Researcher: What surface does the binder cover on this target, a DUF4224 domain-containing protein from Betaproteobacteria?

Modeller: A largely hydrophobic patch made of the N-terminal loop, strands with their adjoining loops, and part of a helix. Every structure and binding outcome here comes from computation, with nothing measured.

Researcher: The target sequence is: MSTPIFLTNDEISHLTARKNKGAQIDALRRMGLPFFVNATGHPVVTRAAIEGGFKARQEAANVWTPQVLKTA

The starting design, a 94-residue minibinder, is: SSRRFRRKVDELLKLMRRKGVSKRVIRIYERLGRIVLKAGDAQIMIVFAIALEYIIDKFSNGKLSEKELLDAARQMVDAFRKHFPGVPVDPFNN

A model of the two together, with the target as the first chain:
């Protein structure tokens, strides 16, 4: 297995839809994803957090069907 | 958060010893664990605990080689050193 355990800059840009590191950090914080900021101000995120967090958000989105709103 | 990180370090160390991983790789992870705990940064410990959890899962299932364990340690050390560039921490040189 040769996959990096941390996301690349390009992957973080894709994930957050932001190129600015400050905006990326704000987006990661809003997503509730665990990260830390290195000395150059760039966010560091594990790939595993995306796999687990993305799966959890996918499950929550599926459960968060607005059934109550449909019956109202 | 330091308890979660410490637990995952101990879990990986035990697994590596059980599987006969070289003492060099085991010592690198021991040193990395101590350095991260000494730094006391909760966010780094959370992120690194998640990384260790992934490593434990893949290694326990035979999906990670000893070479890949070493490569993973290098990635973690590099990420840590970029956050704390003034700290004399190099698990590979001790």
């Amino acid at each position: 297995m040769s996959t990096p355990i941390f996301l690349t800059n390009d992957e973080i840009s894709h994930l957050t839809a932001r190129k600015n590191k400050g905006a990326q950090i704000d987006a990661l914080r809003r997503m509730g994803l665990p990260f830390f900021v290195n000395a150059t101000g760039h966010p560091v995120v594990t790939r595993a957090a995306i796999e687990g967090g993305f799966k959890a958000r996918q499950e929550a989105a599926n459960v968060w069907t607005p059934q109550v709103l449909k019956t109202a | 958060s330091s308890r979660r990180f410490r637990r995952k370090v101990d879990e990986l160390l035990k697994l590596m010893r059980r599987k006969g991983v070289s003492k060099r790789v085991i010592r690198i992870y021991e040193r990395l664990g101590r350095i991260v705990l000494k730094a006391g940064d909760a966010q780094i410990m959370i992120v690194f605990a998640i990384a260790l959890e992934y490593i434990i899962d893949k290694f326990s299932n035979g999906k990670l080689s000893e070479k890949e364990l070493l490569d993973a340690a290098r990635q973690m050390v590099d990420a840590f050193r970029k956050h704390f560039p003034g700290v004399p921490v190099d698990p590979f040189n001790n």

Assume F48M is introduced into the binder. Is binding predicted to drop?

Modeller: No, it is predicted to stay level. The change replaces an aromatic ring in helix 3 with a flexible hydrophobic chain. Neither version has a reliable placement on the target, so there are no contacts to compare. The starting design remains the running best.

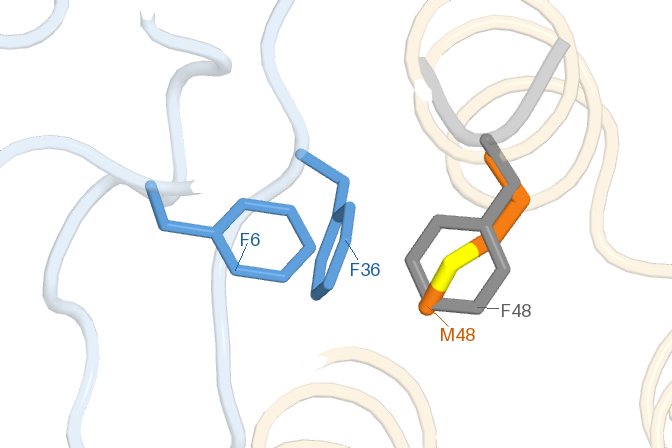
Binder change F48M, with the old side chain in gray, the new one in orange, and target F6 and F36 in blue. Throughout, dashed lines are the polar contacts of just the one model drawn; some don't hold up in repeat predictions, and the text doesn't count them.

Researcher: With I44V, would the binder hold the target more firmly?

Modeller: Yes, more firmly in the prediction. The binder now settles into a defined position, with V44 in helix 3 resting against target F36. Valine keeps isoleucine's branched, hydrophobic character with one carbon fewer, which may fit better beside the ring. This variant becomes the running best.

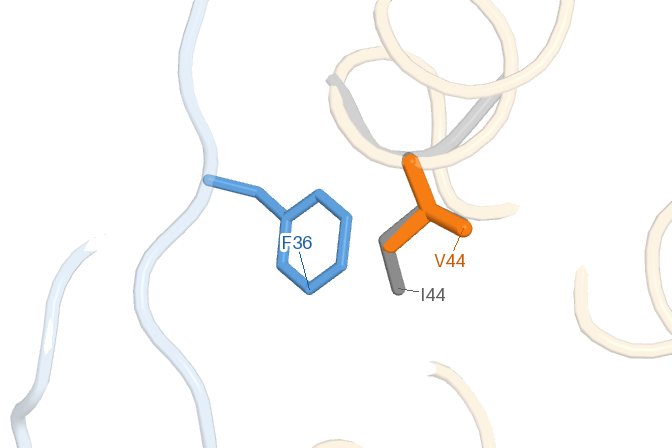
Binder change I44V with target F36.

Researcher: Estimate whether I55V, M76R and A79K together improve, impair or maintain binding.

Modeller: They likely impair it severely. In the running best, I55 in helix 3 meets target I5, while M76 and A79 in helix 4 lie against target F6. The variant has no dependable placement. Long, charged side chains probably suit that phenylalanine poorly, though their effect cannot be separated from the shortening of I55.

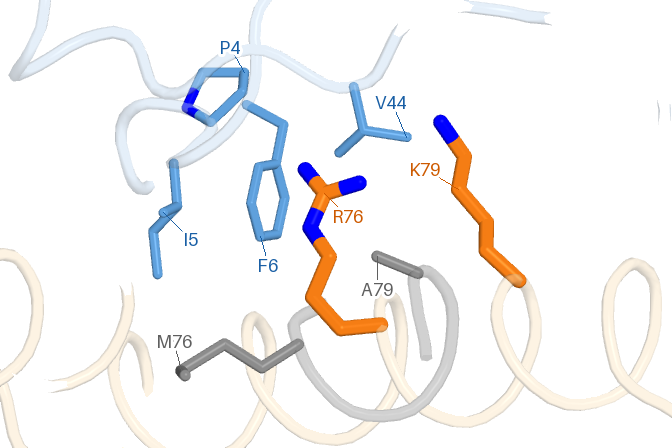
Binder changes M76R and A79K, overlaid on the earlier pose, with target P4, I5, F6 and V44.

Researcher: How do Y54F, A72G and M76E alter the way the binder recognises the target?

Modeller: Predicted recognition worsens greatly, leaving no clear binding arrangement. Before the changes, binder Y54 in helix 3 touches target A48, and binder A72 and M76 touch target I5 and F6 respectively. The tyrosine loses its hydroxyl, glycine may loosen helix 4, and glutamate brings charge to a hydrophobic contact. Any of these could contribute.

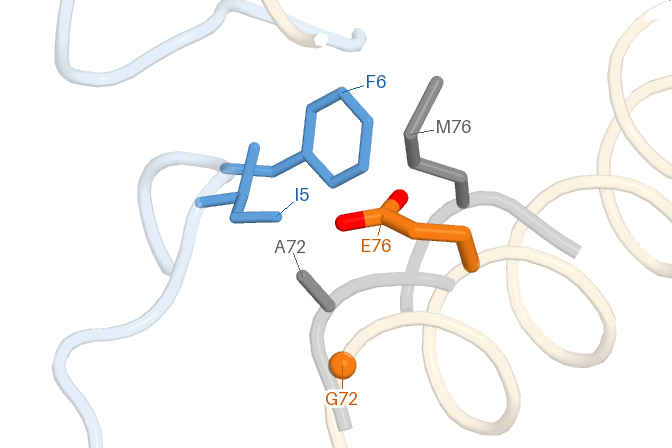
Binder changes M76E and A72G, overlaid on the earlier pose, with target I5 and F6.

Researcher: Does Q43S tend to improve or spoil binding?

Modeller: It seems to do neither in the prediction. Binder Q43, in helix 3, hydrogen-bonds to the backbone of target F35, whereas the shorter serine sits against target F36. One contact may compensate for the other. The running best keeps Q43.

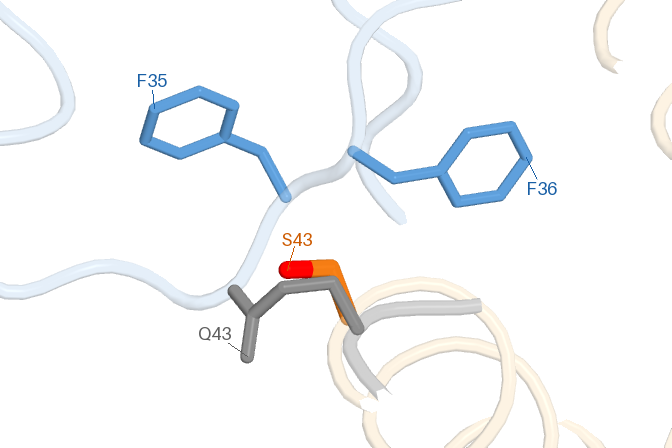
Binder change Q43S with target F35 and F36.

Researcher: Do Q43W, A51F and M76Q strengthen binding?

Modeller: No, predicted binding gets far weaker, and the binder's position becomes uncertain. In the running best, Q43 bonds to target F35, M76 covers target F6, and A51 in helix 3 only grazes target I5 and T46. Two bulky aromatic side chains may crowd the interface while glutamine makes it more polar, but no single cause is isolated.

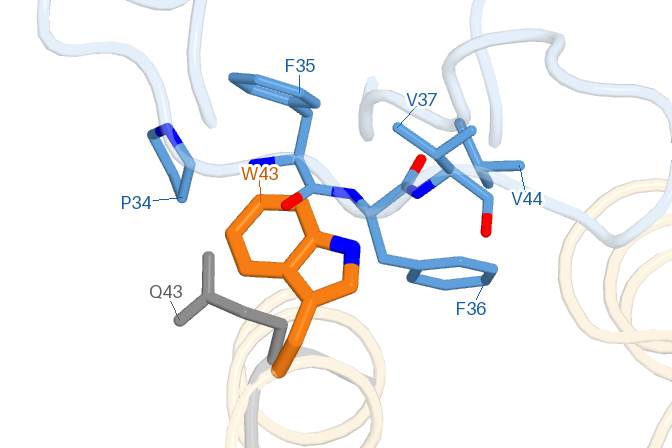
Binder change Q43W, overlaid on the earlier pose, with target P34, F35, F36, V37 and V44.

Researcher: Assume I46T is introduced. Is binding predicted to drop?

Modeller: No, it is predicted to hold steady. At this helix 3 position, isoleucine and threonine both just brush target P34. So marginal a contact can apparently accept a smaller, more polar residue. The change is not carried forward.

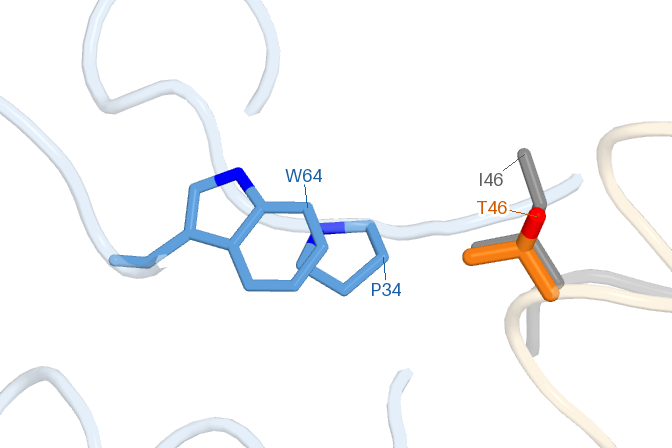
Binder change I46T with target P34 and W64.

Researcher: Would the binder hold on more firmly with Q43P, V44I and I50L?

Modeller: No, it is expected to hold less firmly. The running best has Q43 bonded to target F35, V44 against target F36, and I50 among target P34, T46 and A48. The variant cannot be placed reliably. It restores the isoleucine of the starting design, which has the same trouble, but proline's backbone constraints or leucine's different branching could also disturb helix 3.

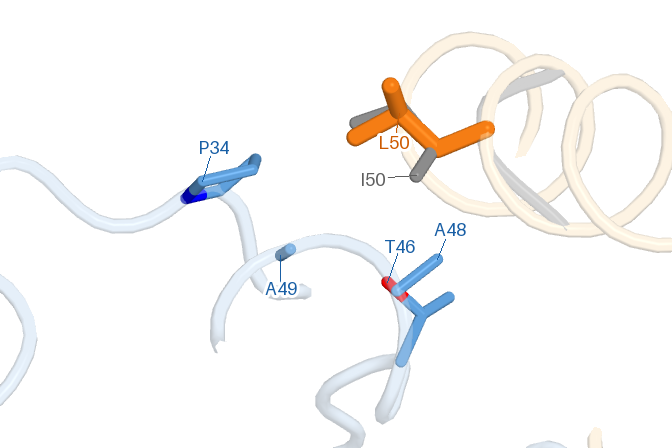
Binder change I50L, overlaid on the earlier pose, with target P34, T46, A48 and A49.

Researcher: What is your estimate for Q43I, D71H and M76V: is binding improved, impaired or maintained?

Modeller: Likely impaired, with no convincing arrangement on the target. Isoleucine cannot make the side-chain hydrogen bond to target F35, histidine replaces a helix 4 aspartate that bonds to target S2, and valine has less reach than methionine toward target F6. How much each matters is unresolved.

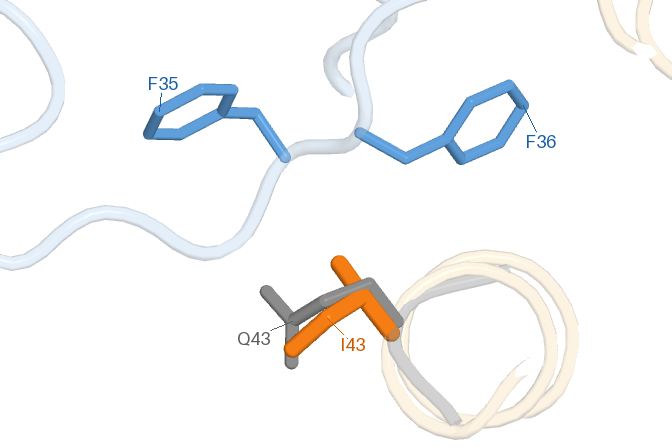
Binder change Q43I, overlaid on the earlier pose, with target F35 and F36.

Researcher: How do Q43S, D71S and F84S alter recognition?

Modeller: Predicted recognition improves greatly, and this variant becomes the running best. Binder position 43 again trades its bond to target F35 for contact with target F36. Binder position 71 gives up its bond to target S2, and loop position 84 has no lasting target contact before or after. Elsewhere, binder Q75 gains a hydrogen bond to the backbone of target T3, while binder H83 loses one to the backbone of target V37.

These contacts do not readily explain so large a gain. Since Q43S alone is neutral, the other serines probably contribute, perhaps by letting helix 4 settle differently.

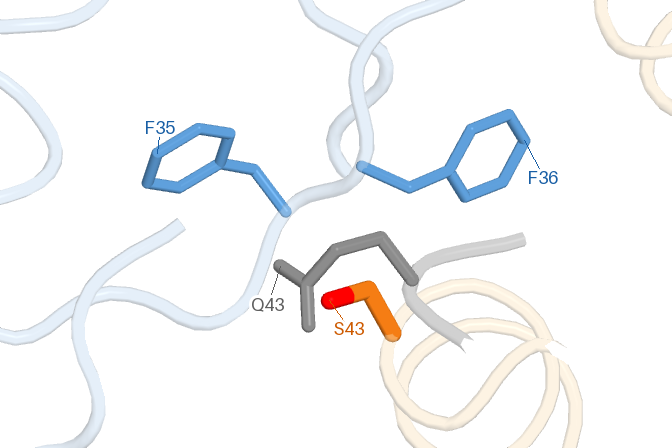
Binder change Q43S, from the three-serine variant, with target F35 and F36.

Researcher: Do Y54R, S71E and A79L tend to improve or spoil binding?

Modeller: They are predicted to spoil it badly, and the binder no longer finds a definite position. Before the changes, binder Y54 lies on target A48 and binder A79 on target F6, while binder S71 has no stable partner. Arginine may be a poor substitute for the ring, and leucine may be too large where alanine fits, though the added glutamate could matter too.

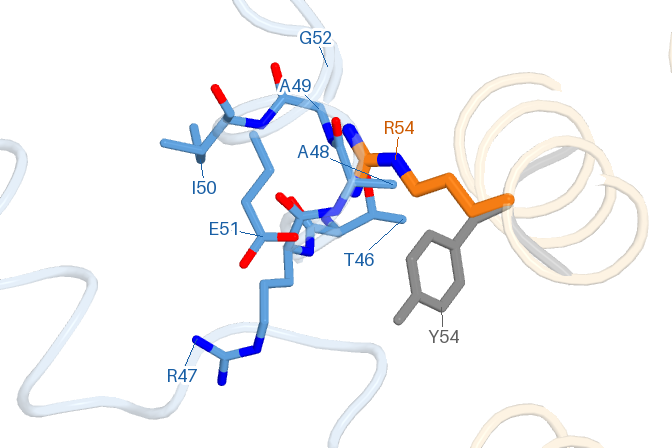
Binder change Y54R, overlaid on the earlier pose, with target residues T46 through G52.

Researcher: Does E30R strengthen binding?

Modeller: No, computed binding stays about the same. This helix 2 position makes no persistent target contact with either charge. Binder Q75 loses its bond to target T3, which suggests that this bond is dispensable. The running best keeps E30.

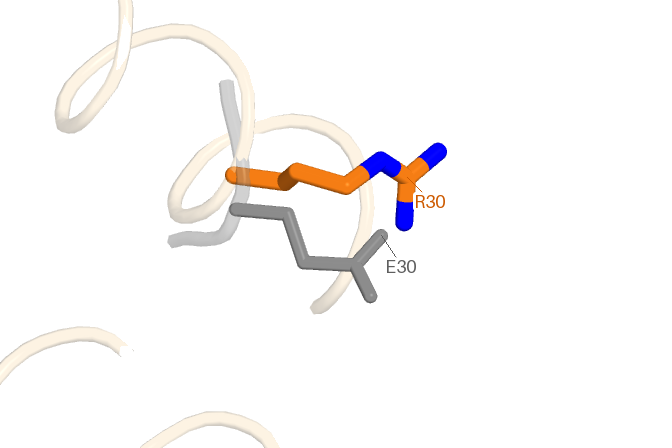
Binder change E30R, with no target residue near enough to draw.

Researcher: Suppose S43I, I55M and P85I are introduced. Is binding predicted to drop?

Modeller: Yes, it is predicted to drop sharply. Binder S43, I55 and P85 contact target F36, I5 and A39 respectively, and the variant has no trustworthy placement. All the replacements are hydrophobic, so greasiness alone seems insufficient. Altered shape on helix 3, or a looser loop without proline, could be responsible.

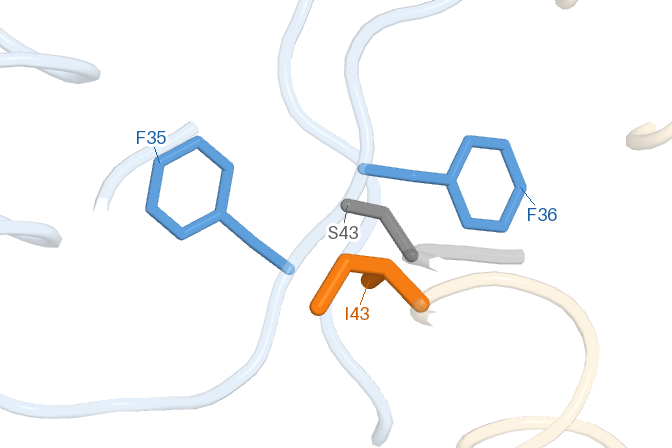
Binder change S43I, overlaid on the earlier pose, with target F35 and F36.

Researcher: With Q75S, would the binder grip the target more firmly?

Modeller: No, the predicted grip is far weaker. Binder Q75 reaches from helix 4 to hydrogen-bond with the backbone of target T3 and I5, and lies along target P4, I5 and F6. Serine keeps only the F6 contact, and binder I50 also loses touch with target T46. As this change comes alone, it points directly to position 75: serine is probably too short to fasten the target's N-terminal loop.

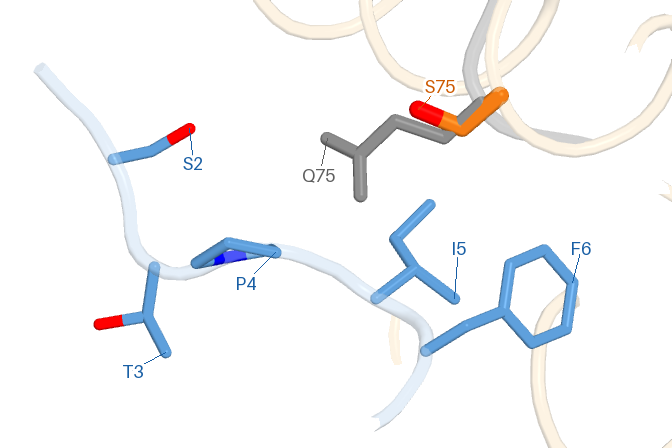
Binder change Q75S with target S2, T3, P4, I5 and F6.

Researcher: Estimate whether K63E improves, impairs or maintains binding.

Modeller: It likely maintains binding. Neither lysine nor glutamate in this binder loop engages the target consistently, which probably explains why reversing the charge matters so little. The running best is unchanged.

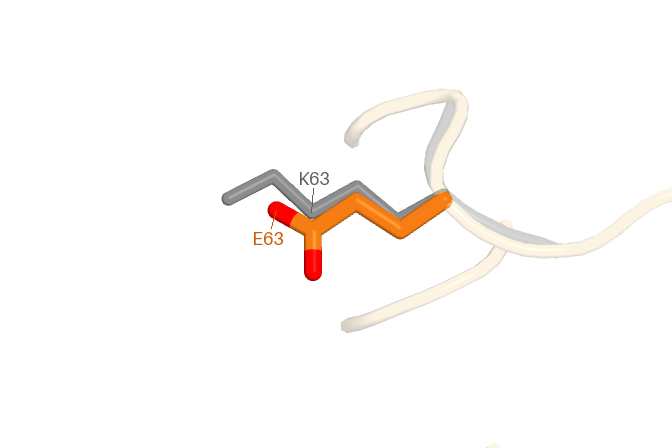
Binder change K63E, with no target residue near enough to draw.

Researcher: How does S2A in the binder alter recognition?

Modeller: Predicted recognition is essentially unchanged. This helix 1 position has no regular target partner in either form. Elsewhere, binder M76 picks up contact with target I5, and binder Q75 loses its bond to target T3, again without evident cost. The change is not kept.

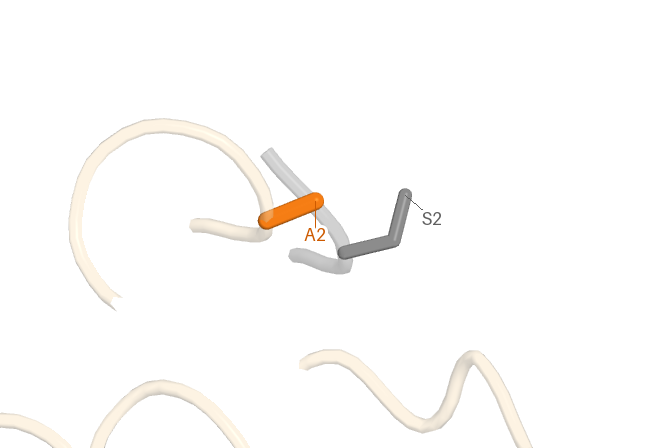
Binder change S2A, with no target residue near enough to draw.

Researcher: Do E68Q, Q75E and H83Q tend to improve or spoil binding?

Modeller: They spoil predicted binding considerably, although many contacts survive. All three sit in helix 4. Binder position 68 goes from skimming target M1 and T3 to bonding with the M1 backbone. Binder E75 still lies along target P4, I5 and F6, but bonds to the backbone of I5 and F6 instead of T3 and I5. Binder Q83 keeps histidine's contact with target F36 and loses the one with N38.

Elsewhere, binder K8 meets target W64, and binder Y54 touches and hydrogen-bonds to target E51. However, binder F48 parts from target F6 and F36, and binder I50 from target T46. That lost packing may outweigh the new contacts, though no one change can be blamed.

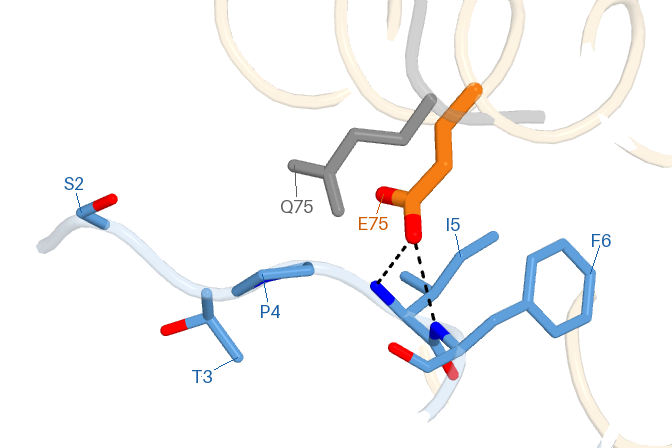
Binder change Q75E with target S2, T3, P4, I5 and F6.

Researcher: Which design is best overall?

Modeller: The one carrying I44V, Q43S, D71S and F84S. It has a confidently modelled interface and is predicted to bind far better than the start. Its sequence is: SSRRFRRKVDELLKLMRRKGVSKRVIRIYERLGRIVLKAGDASVMIVFAIALEYIIDKFSNGKLSEKELLSAARQMVDAFRKHSPGVPVDPFNN

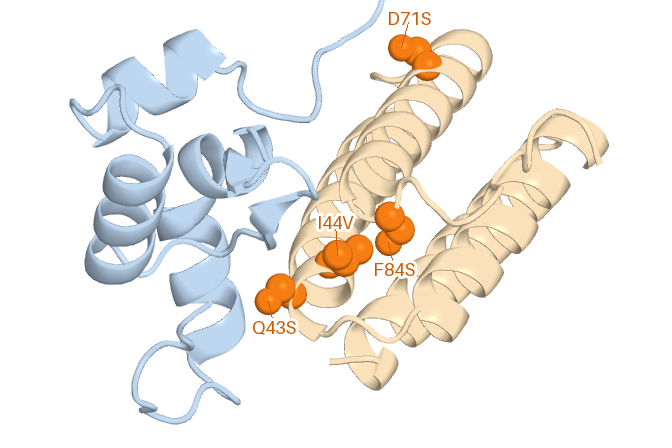
The whole final complex, with the target pale blue, the binder pale orange, and side chains that differ from the start as orange spheres.

Researcher: What does this target want from a binder?

Modeller: The predictions favor a closely fitted, mostly hydrophobic face on helices 3 and 4. Binder V44, V47 and F48 gather around target F36, with valine preferred to isoleucine at 44 and a small serine accepted at 43. Binder F48, M76 and A79 surround target F6, while binder I55 and A72 meet target I5. Binder I50 and Y54 cover the area around target A48, and binder K82, H83 and P85 cover target N38 and A39, with a backbone hydrogen bond between K82 and A39.

The clearest polar preference is glutamine at binder position 75, long enough both to lie along the target's N-terminal loop and to bond with its backbone. The predictions argue against shortening it to serine. More tentatively, since those changes come in groups, they disfavor charge beside target F6, replacing binder M76, and bulky hydrophobic residues at binder positions 43, 51 and 79. The changes at binder positions 2, 30, 46 and 63, at or beyond the interface's edge, offer little predicted gain or loss.